How does a binder grip a surface where greasy side chains lie among acidic ones? Burying the first is favorable, but burying the second without a partner costs energy. That is the problem posed by this site, largely made of loops, on a bacterial DUF2442 domain-containing protein.

Target: MKIIEKYQEEIQDLAIKSAHYIGDFAIRISFSDGAEKLVDFKPFLNANNHPEIKKYEKEENFKQFKIMNGNLDWNDFELCFPFEDLYHNTILHEESSAIS

Starting nanobody: QVQLQESGGGLVQPGGSLRLSCAASGRIYSSDLMSWFRQAPGKEREFVATAAWSGGRTFYADSVQGRFTVSRDNAKNTVYLQMNSLKPEDTAVYYCAINRYGRFSEFVAYWGQGTQVTVSS

Predicted complex (target, then binder):
């Protein structure tokens, strides 16, 4: 069994139960296993130059996220993040920064 | 590292149907987006459809909504694009992709090699 496949199986039973915007592009995320993570999205947004993503540098647009199928979603997959990166609080890790 | 291999392309008559397959090897996160893009001669590569690997949500470009369907077989690490009511303007190289930050081509982490679909009488 590959370790990557093991992590994928462990996480696929988990879900985001709630998410609260706390300001300055940070969201407090509560997971179904009781974990809570404070995730800072500002570095990702600042590093991304795509015109359709730049609008999320405005708080009023960034705050409009939804929880869909247990993960965060902005506007029908326009912006989303790997669940594993949210759960491990690693959205700026090597794999999550492939765009920059 | 993920590798993607498309199959199922070919020549089909207008109004016909074709099913593309994309087999993935390597790590697939449950929240990965399994996407299809296409590129017609002389045009930019364009989004066709996407499905979350887990959870069943899909999203389609307006030009294919109601005619194309994405589905998955997680046991085979394979995603499918069922293309019905094909038109000559659907002629393109179709690419399978994994997106990790959203459905735009700039968020593609891995591309397949592409498979040719030609709709012609």
């Amino acid at each position: 069994m590959k370790i990557i496949e093991k992590y994928q199986e462990e996480i696929q039973d988990l879900a985001i139960k709630s998410a609260h915007y706390i300001g300055d592009f940070a969201i407090r995320i509560s997971f179904s296993d009781g974990a809570e993570k404070l995730v800072d999205f500002k570095p990702f947004l600042n590093a991304n130059n795509h015109p359709e993503i730049k609008k999320y540098e405005k708080e009023e647009n960034f705050k409009q996220f939804k929880i869909m199928n247990g993960n965060l979603d902005w506007n029908d997959f326009e912006l989303c993040f790997p669940f594993e990166d949210l759960y491990h609080n690693t959205i700026l890790h090597e794999e999550s920064s492939a765009i920059s | 590292q993920v590798q993607l291999q498309e199959s199922g392309g070919g020549l089909v008559q207008p109004g016909g149907s074709l099913r593309l397959s994309c087999a993935a090897s390597g790590r697939i996160y449950s929240s990965d987006l399994m996407s299809w893009f296409r590129q017609a001669p002389g045009k930019e590569r364009e989004f066709v459809a996407t499905a979350a690997w887990s959870g069943g949500r899909t999203f389609y470009a307006d030009s294919v909504q109601g005619r194309f369907t994405v589905s998955r077989d997680n046991a085979k690490n394979t995603v499918y694009l069922q293309m019905n009511s094909l038109k000559p303007e659907d002629t393109a190289v179709y690419y399978c992709a994994i997106n990790r930050y959203g459905r735009f081509s700039e968020f593609v982490a891995y591309w397949g090699q592409g498979t040719q679909v030609t709709v012609s009488s």

Residues are numbered sequentially along each chain, with no antibody scheme. Every structure and binding effect here is a computed estimate, and none has been measured.

The starting design, our first lead, surrounds target F77 with binder L33, T50, A52, R57, F59 and R103. Its CDR3 loop also reaches target C80 to P82 and a patch formed by H50, E52 and I53.

## Candidate 1

Q: Y29→R + R57→Y would impair recognition of the target. True?

A: True, and badly, the prediction says. No reliable pose emerges. Binder Y29 only grazed target E84, but R57 lay against M68, N69 and F77 and formed salt bridges with D73 and D76. Tyrosine cannot supply that charge, which may be the greater cost.

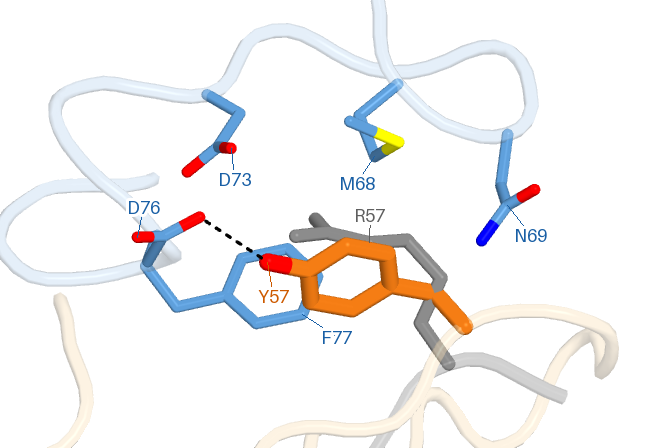
R57→Y near target M68, N69, D73, D76 and F77, with the old side chain gray, the new one orange and target residues blue. Dashes in these pictures mark polar contacts in a single prediction; the text counts only contacts that most of the models share.

## Candidate 2

Q: Quick check on L33→Y + G55→E: gain, loss or wash?

A: A predicted loss. Binder L33 touched target F77 and C80, whereas tyrosine keeps only F77. Binder E55 finds no steady partner where glycine brushed target N69. The pose moves, and binder R57 leaves target M68 and N69. Perhaps the larger residues fit poorly.

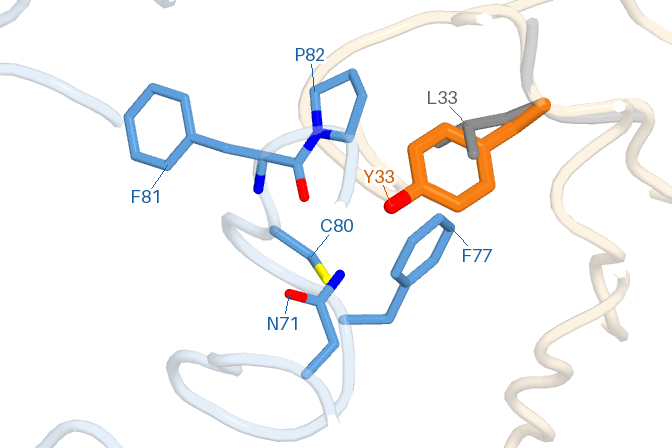
L33→Y near target F77 and C80, with the old binder laid onto the new pose.

## Candidate 3

Q: How does T58→N + F59→M stack up against the current lead?

A: Behind it in the model, with no trustworthy pose. Binder T58 hardly met target F77, while F59 rested on D76 and F77. Flexible methionine may be a poor substitute for that flat ring.

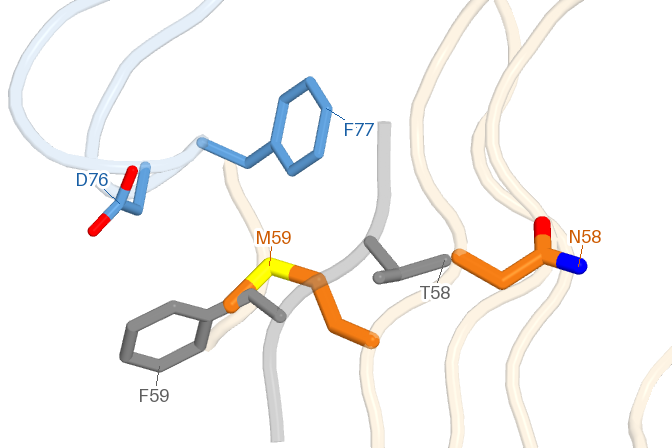
T58→N + F59→M near target D76 and F77.

## Candidate 4

Q: E106→R + F107→M would weaken recognition. True?

A: True, as modelled. Binder E106 hydrogen-bonded to target H50, whereas arginine leans on P51. Binder M107 keeps target I53 but drops N48, and binder F104 loses target H50 and I53. The hold on this patch seems to loosen.

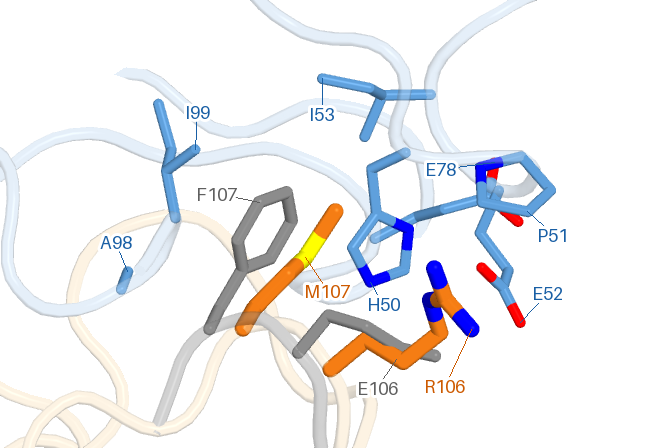
E106→R + F107→M near target H50, P51 and I53.

## Candidate 5

Q: Is Y29→I + R103→G a gain, a loss or a wash?

A: A large computed loss, with no dependable pose. Binder Y29 had little contact, but R103 hydrogen-bonded to the backbones of target D76 and F77 and lay against F77. Glycine removes that side chain and may make the loop too floppy.

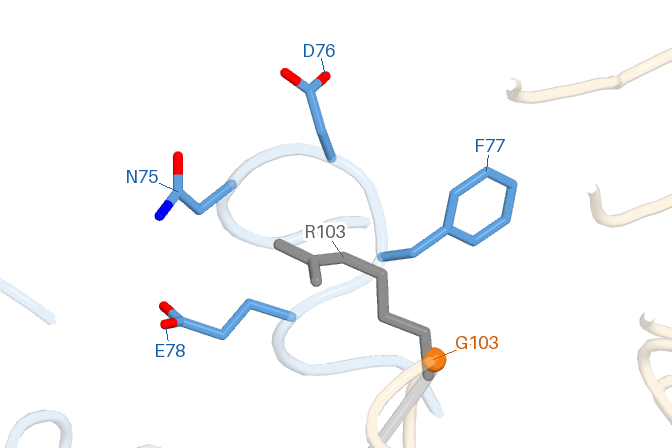
R103→G near target D76 and F77.

## Candidate 6

Q: Where does G102→E + F107→S stand against the current lead?

A: Far behind in the prediction, which cannot place the binder confidently. Binder G102 skirted target F77 to C80, where glutamate could crowd the loop and repel E78. Serine also removes the binder ring that covered target N48 and I53.

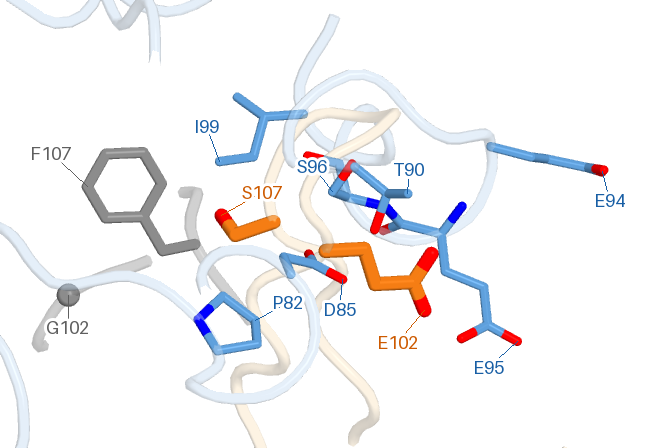
G102→E + F107→S laid onto the earlier pose, with target P82, D85 and E94 among the residues drawn.

## Candidate 7

Q: D32→N + F104→Y would impair recognition. True?

A: Not true; recognition is predicted to improve. Binder Y104 keeps phenylalanine's contacts with target H50, E52, I53 and E78, and adds a hydrogen bond to E78. Binder N32 brushes target P82, where aspartate had no steady contact, and sheds a negative charge near an acidic surface. Either could help, and both carry forward in the new lead.

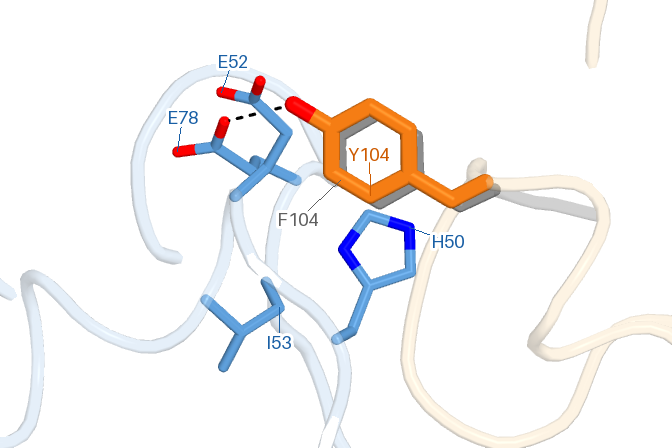
F104→Y near target H50, E52, I53 and E78.

## Candidate 8

Q: Gain, loss or wash for R100→E + E106→M?

A: A heavy predicted loss, leaving the pose uncertain. Binder R100 only skimmed target C80 and P82, but reversing its charge may be unwelcome on this acidic target. Methionine at binder 106 cannot replace glutamate's hydrogen bond to target H50.

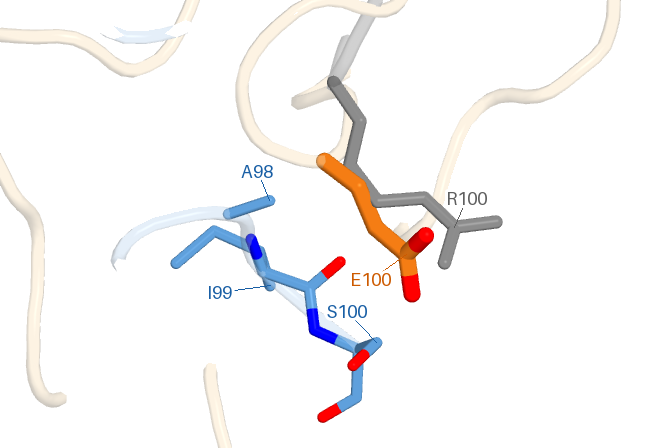
R100→E laid onto the earlier pose, near target A98, I99 and S100.

## Candidate 9

Q: How does I98→Y + Y101→P compare with the current lead?

A: Far behind it, as computed. Binder Y101 nestled against target F44, F81 and P82 and paired backbones with C80. Proline lacks both the aromatic ring and the backbone NH, and merely grazes target E78 and C80. The binder shifts, and although Y98 hydrogen-bonds to target E84, where isoleucine had no steady partner, that apparently cannot compensate.

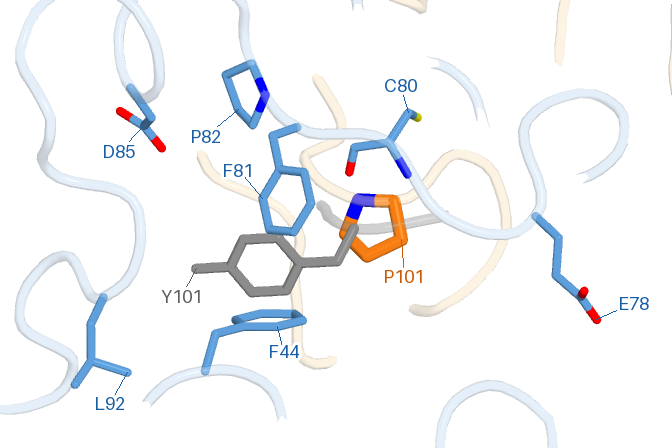
Y101→P near target F44, C80, F81 and P82.

## Candidate 10

Q: S31→V + E106→F would weaken recognition. True?

A: Not true; the model expects better recognition. Binder S31 had no steady contact in the current lead, whereas valine meets target M1. Binder F106 trades glutamate's hydrogen bond to target H50 for packing across H50, E52 and I53. As the pose adjusts, binder F107 gains target F44 and binder Y104 releases target H50. Added nonpolar contact plausibly explains the gain, and both edits join the lead.

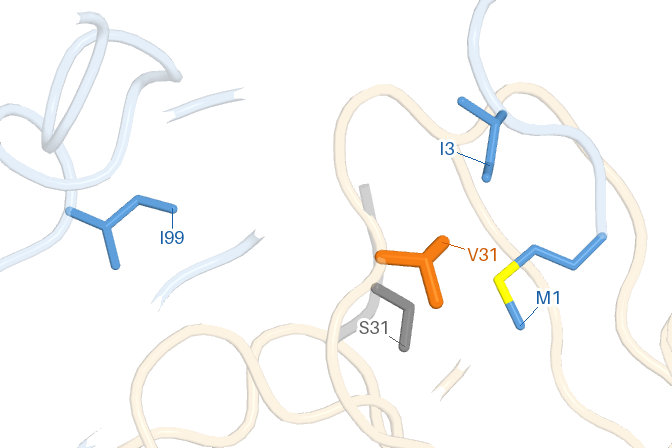
S31→V near target M1 and I3.

## Candidate 11

Q: Quick check on Y29→F + F106→E: gain, loss or wash?

A: A large modelled loss. Binder Y29 now rests on target I4, a contact phenylalanine does not hold. Binder E106 keeps target H50 but gives up E52 and I53, and its charge may sit poorly near E52.

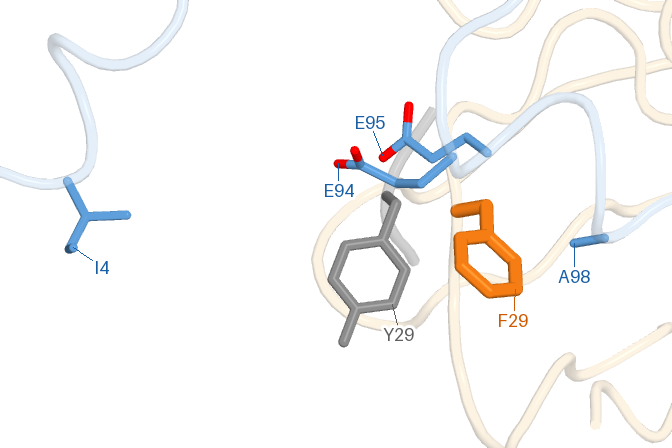
Y29→F near target I4, E94 and E95.

## Candidate 12

Q: How does Y29→F + F106→Q stack up against the current lead?

A: Far behind, by prediction. The pose shifts, binder F29 again misses target I4, and binder Q106 reaches only target H50. Glutamine is neutral, so charge alone is unlikely to explain the previous result. The missing ring at 106 or hydroxyl at 29 may matter more.

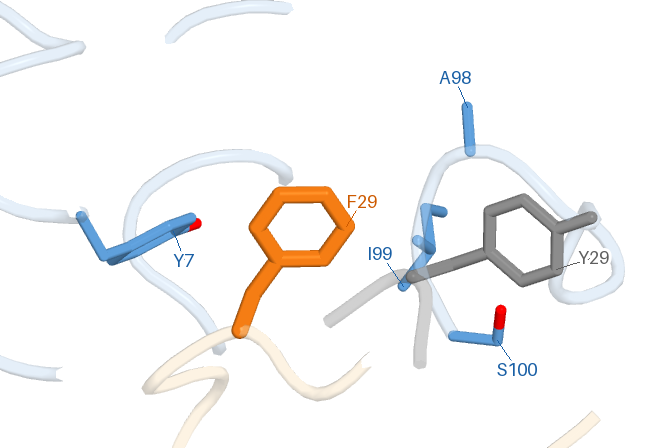
Y29→F near target Y7, A98 and I99, with the old binder laid onto the new pose.

## Candidate 13

Q: R57→E + G102→H would impair recognition. True?

A: True, and severely in the model. Binder 57 exchanges salt bridges with target D73 and D76 for a like charge beside D76. Histidine at binder 102 hydrogen-bonds to target E52 and meets E78, which glycine only brushed, but the pose moves and binder T50 leaves target F77. Repulsion and added bulk could both contribute.

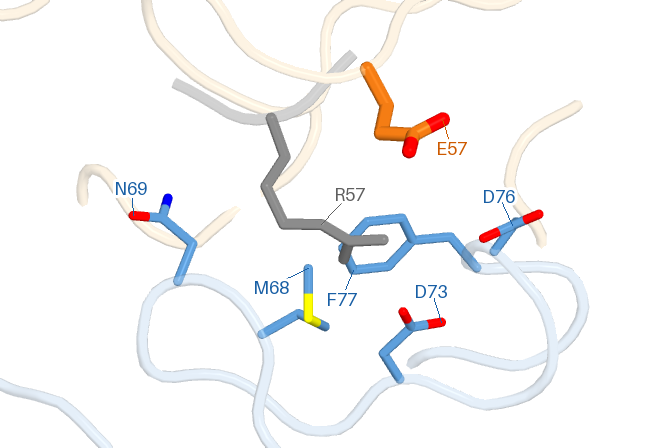
R57→E near target D73, D76 and F77.

## Candidate 14

Q: Is V31→T + F106→E a gain, a loss or a wash?

A: A predicted loss. Binder T31, valine's polar look-alike, lets go of target M1. Binder E106 recovers its hydrogen bond to target H50 but loses E52 and I53. The drop is smaller than when F106→E came with Y29→F, hinting that binder Y29 matters in its own right.

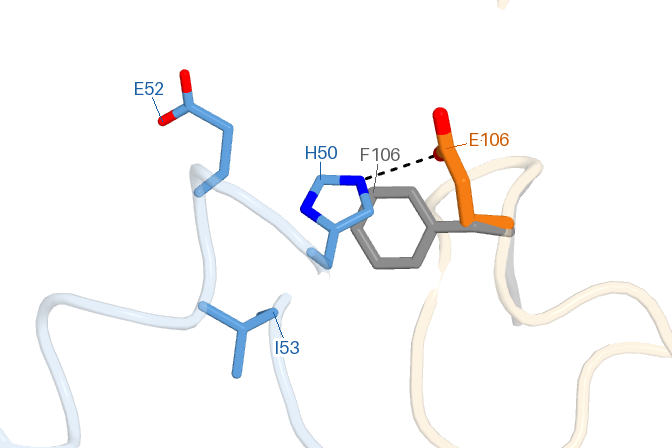
F106→E near target H50, E52 and I53.

## Candidate 15

Q: Where does Y101→H + Y104→K stand against the current lead?

A: Behind it, as computed, in a shifted pose. Binder H101 retains target F44, F81 and the C80 backbone bond but loses P82 and L92. Binder K104 forms a salt bridge with target E52 while surrendering I53 and E78. The charge pair seems a poor exchange for broad aromatic coverage.

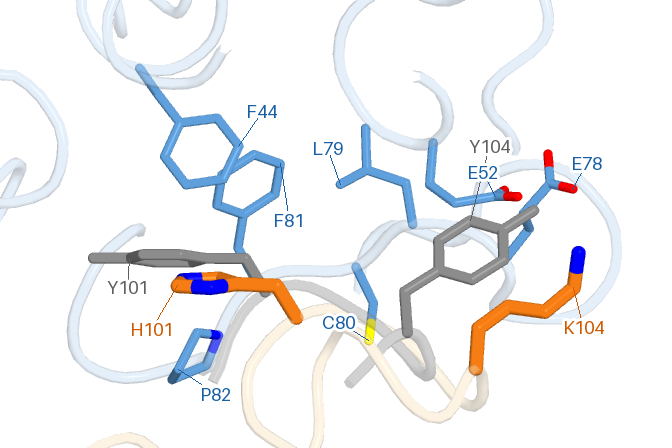
Y101→H + Y104→K near target F44, E52, E78, F81 and P82.

## Candidate 16

Q: L33→R + G56→R would weaken recognition. True?

A: True, the prediction says. Binder R33 keeps target F77 but loses C80, as tyrosine did. Binder 56, which as glycine skimmed target N69, now bonds to the Q12 backbone in an altered pose, and binder G55 loses its bond to target N69. Positive charge by itself appears insufficient.

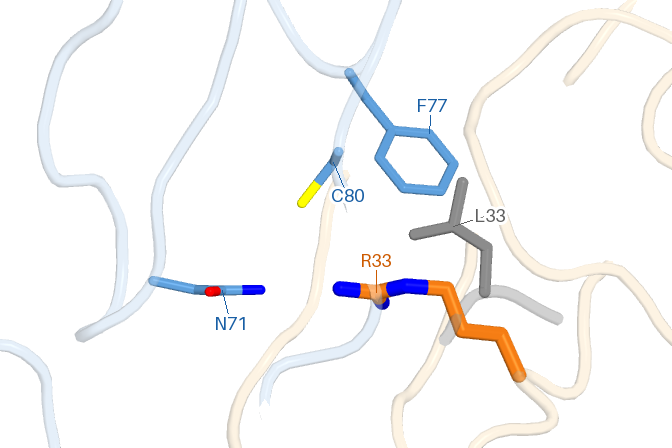
L33→R near target N71, F77 and C80.

## Candidate 17

Q: Gain, loss or wash for G56→T + R103→N?

A: A large predicted loss, with no convincing pose. Asparagine may be too short to reproduce binder R103's hold on target D76 and F77. Threonine at binder 56 could also strain the turn beside target N69.

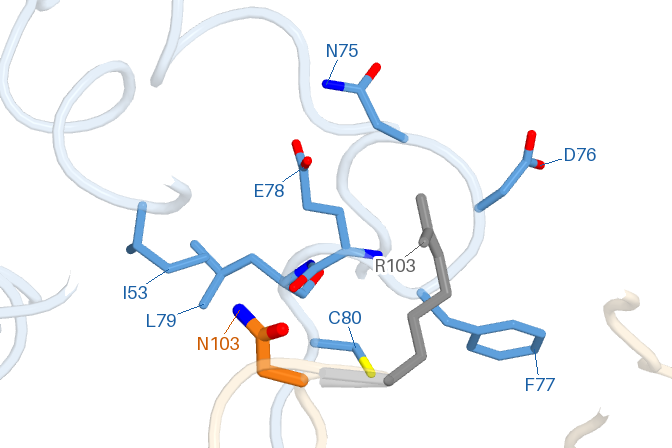
R103→N laid onto the earlier pose, near target D76, F77 and E78.

## Candidate 18

Q: How does R103→G + F106→E compare with the current lead?

A: Far behind in the model, and the pose is unresolved. The binder gives up the arginine beside target D76 and F77 and the ring across H50, E52 and I53. Other F106→E candidates kept a pose, so suspicion falls on R103→G.

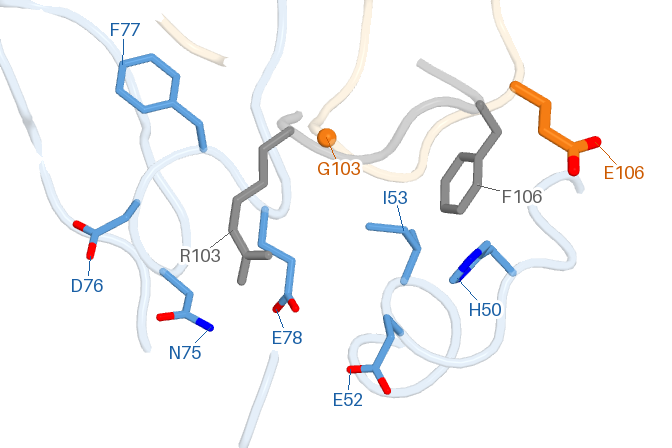
R103→G + F106→E near target H50, E52, I53, D76 and F77.

## What the target wants

The best design is candidate 10, carrying S31→V + D32→N + F104→Y + E106→F. It is predicted to bind far better than the start, with a confidently modelled interface.

Final sequence: QVQLQESGGGLVQPGGSLRLSCAASGRIYSVNLMSWFRQAPGKEREFVATAAWSGGRTFYADSVQGRFTVSRDNAKNTVYLQMNSLKPEDTAVYYCAINRYGRYSFFVAYWGQGTQVTVSS

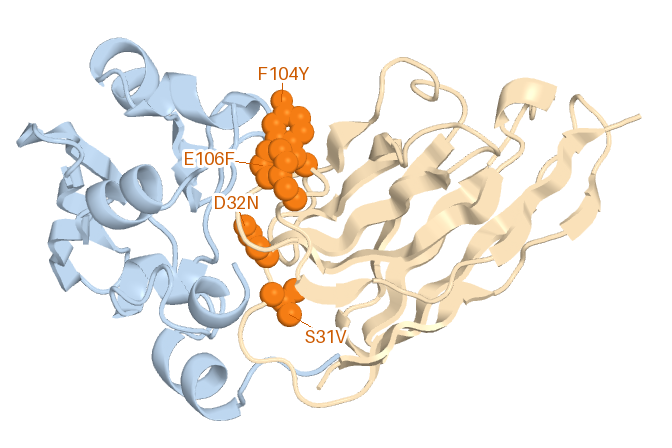
The final complex, with the target pale blue, the binder pale orange and side chains that differ from the start as orange spheres.

Because edits came in pairs, preferences at single positions are inferences. The predictions favor enclosing target F77 with leucine at binder 33, phenylalanine at 59 and arginines at 57 and 103. Binder R57 answers the charges of target D73 and D76, while R103 bonds to the target backbone.

They also favor aromatic residues in CDR3. Binder Y101 covers target F44, F81, P82 and L92 and pairs backbones with C80. Binder Y104 offers target E78 a hydrogen bond, and binder F106 and F107 spread over target H50, E52, I53 and F44. In CDR1, neutral N32 suits target C80 and P82, V31 suits M1, and Y29 suits I4.

The predictions argue against removing either arginine, shrinking the aromatic rings, enlarging binder L33, G55, G56 or G102, or adding acids near the target's own. A new hydrogen bond or salt bridge looks most useful when the surrounding packing survives.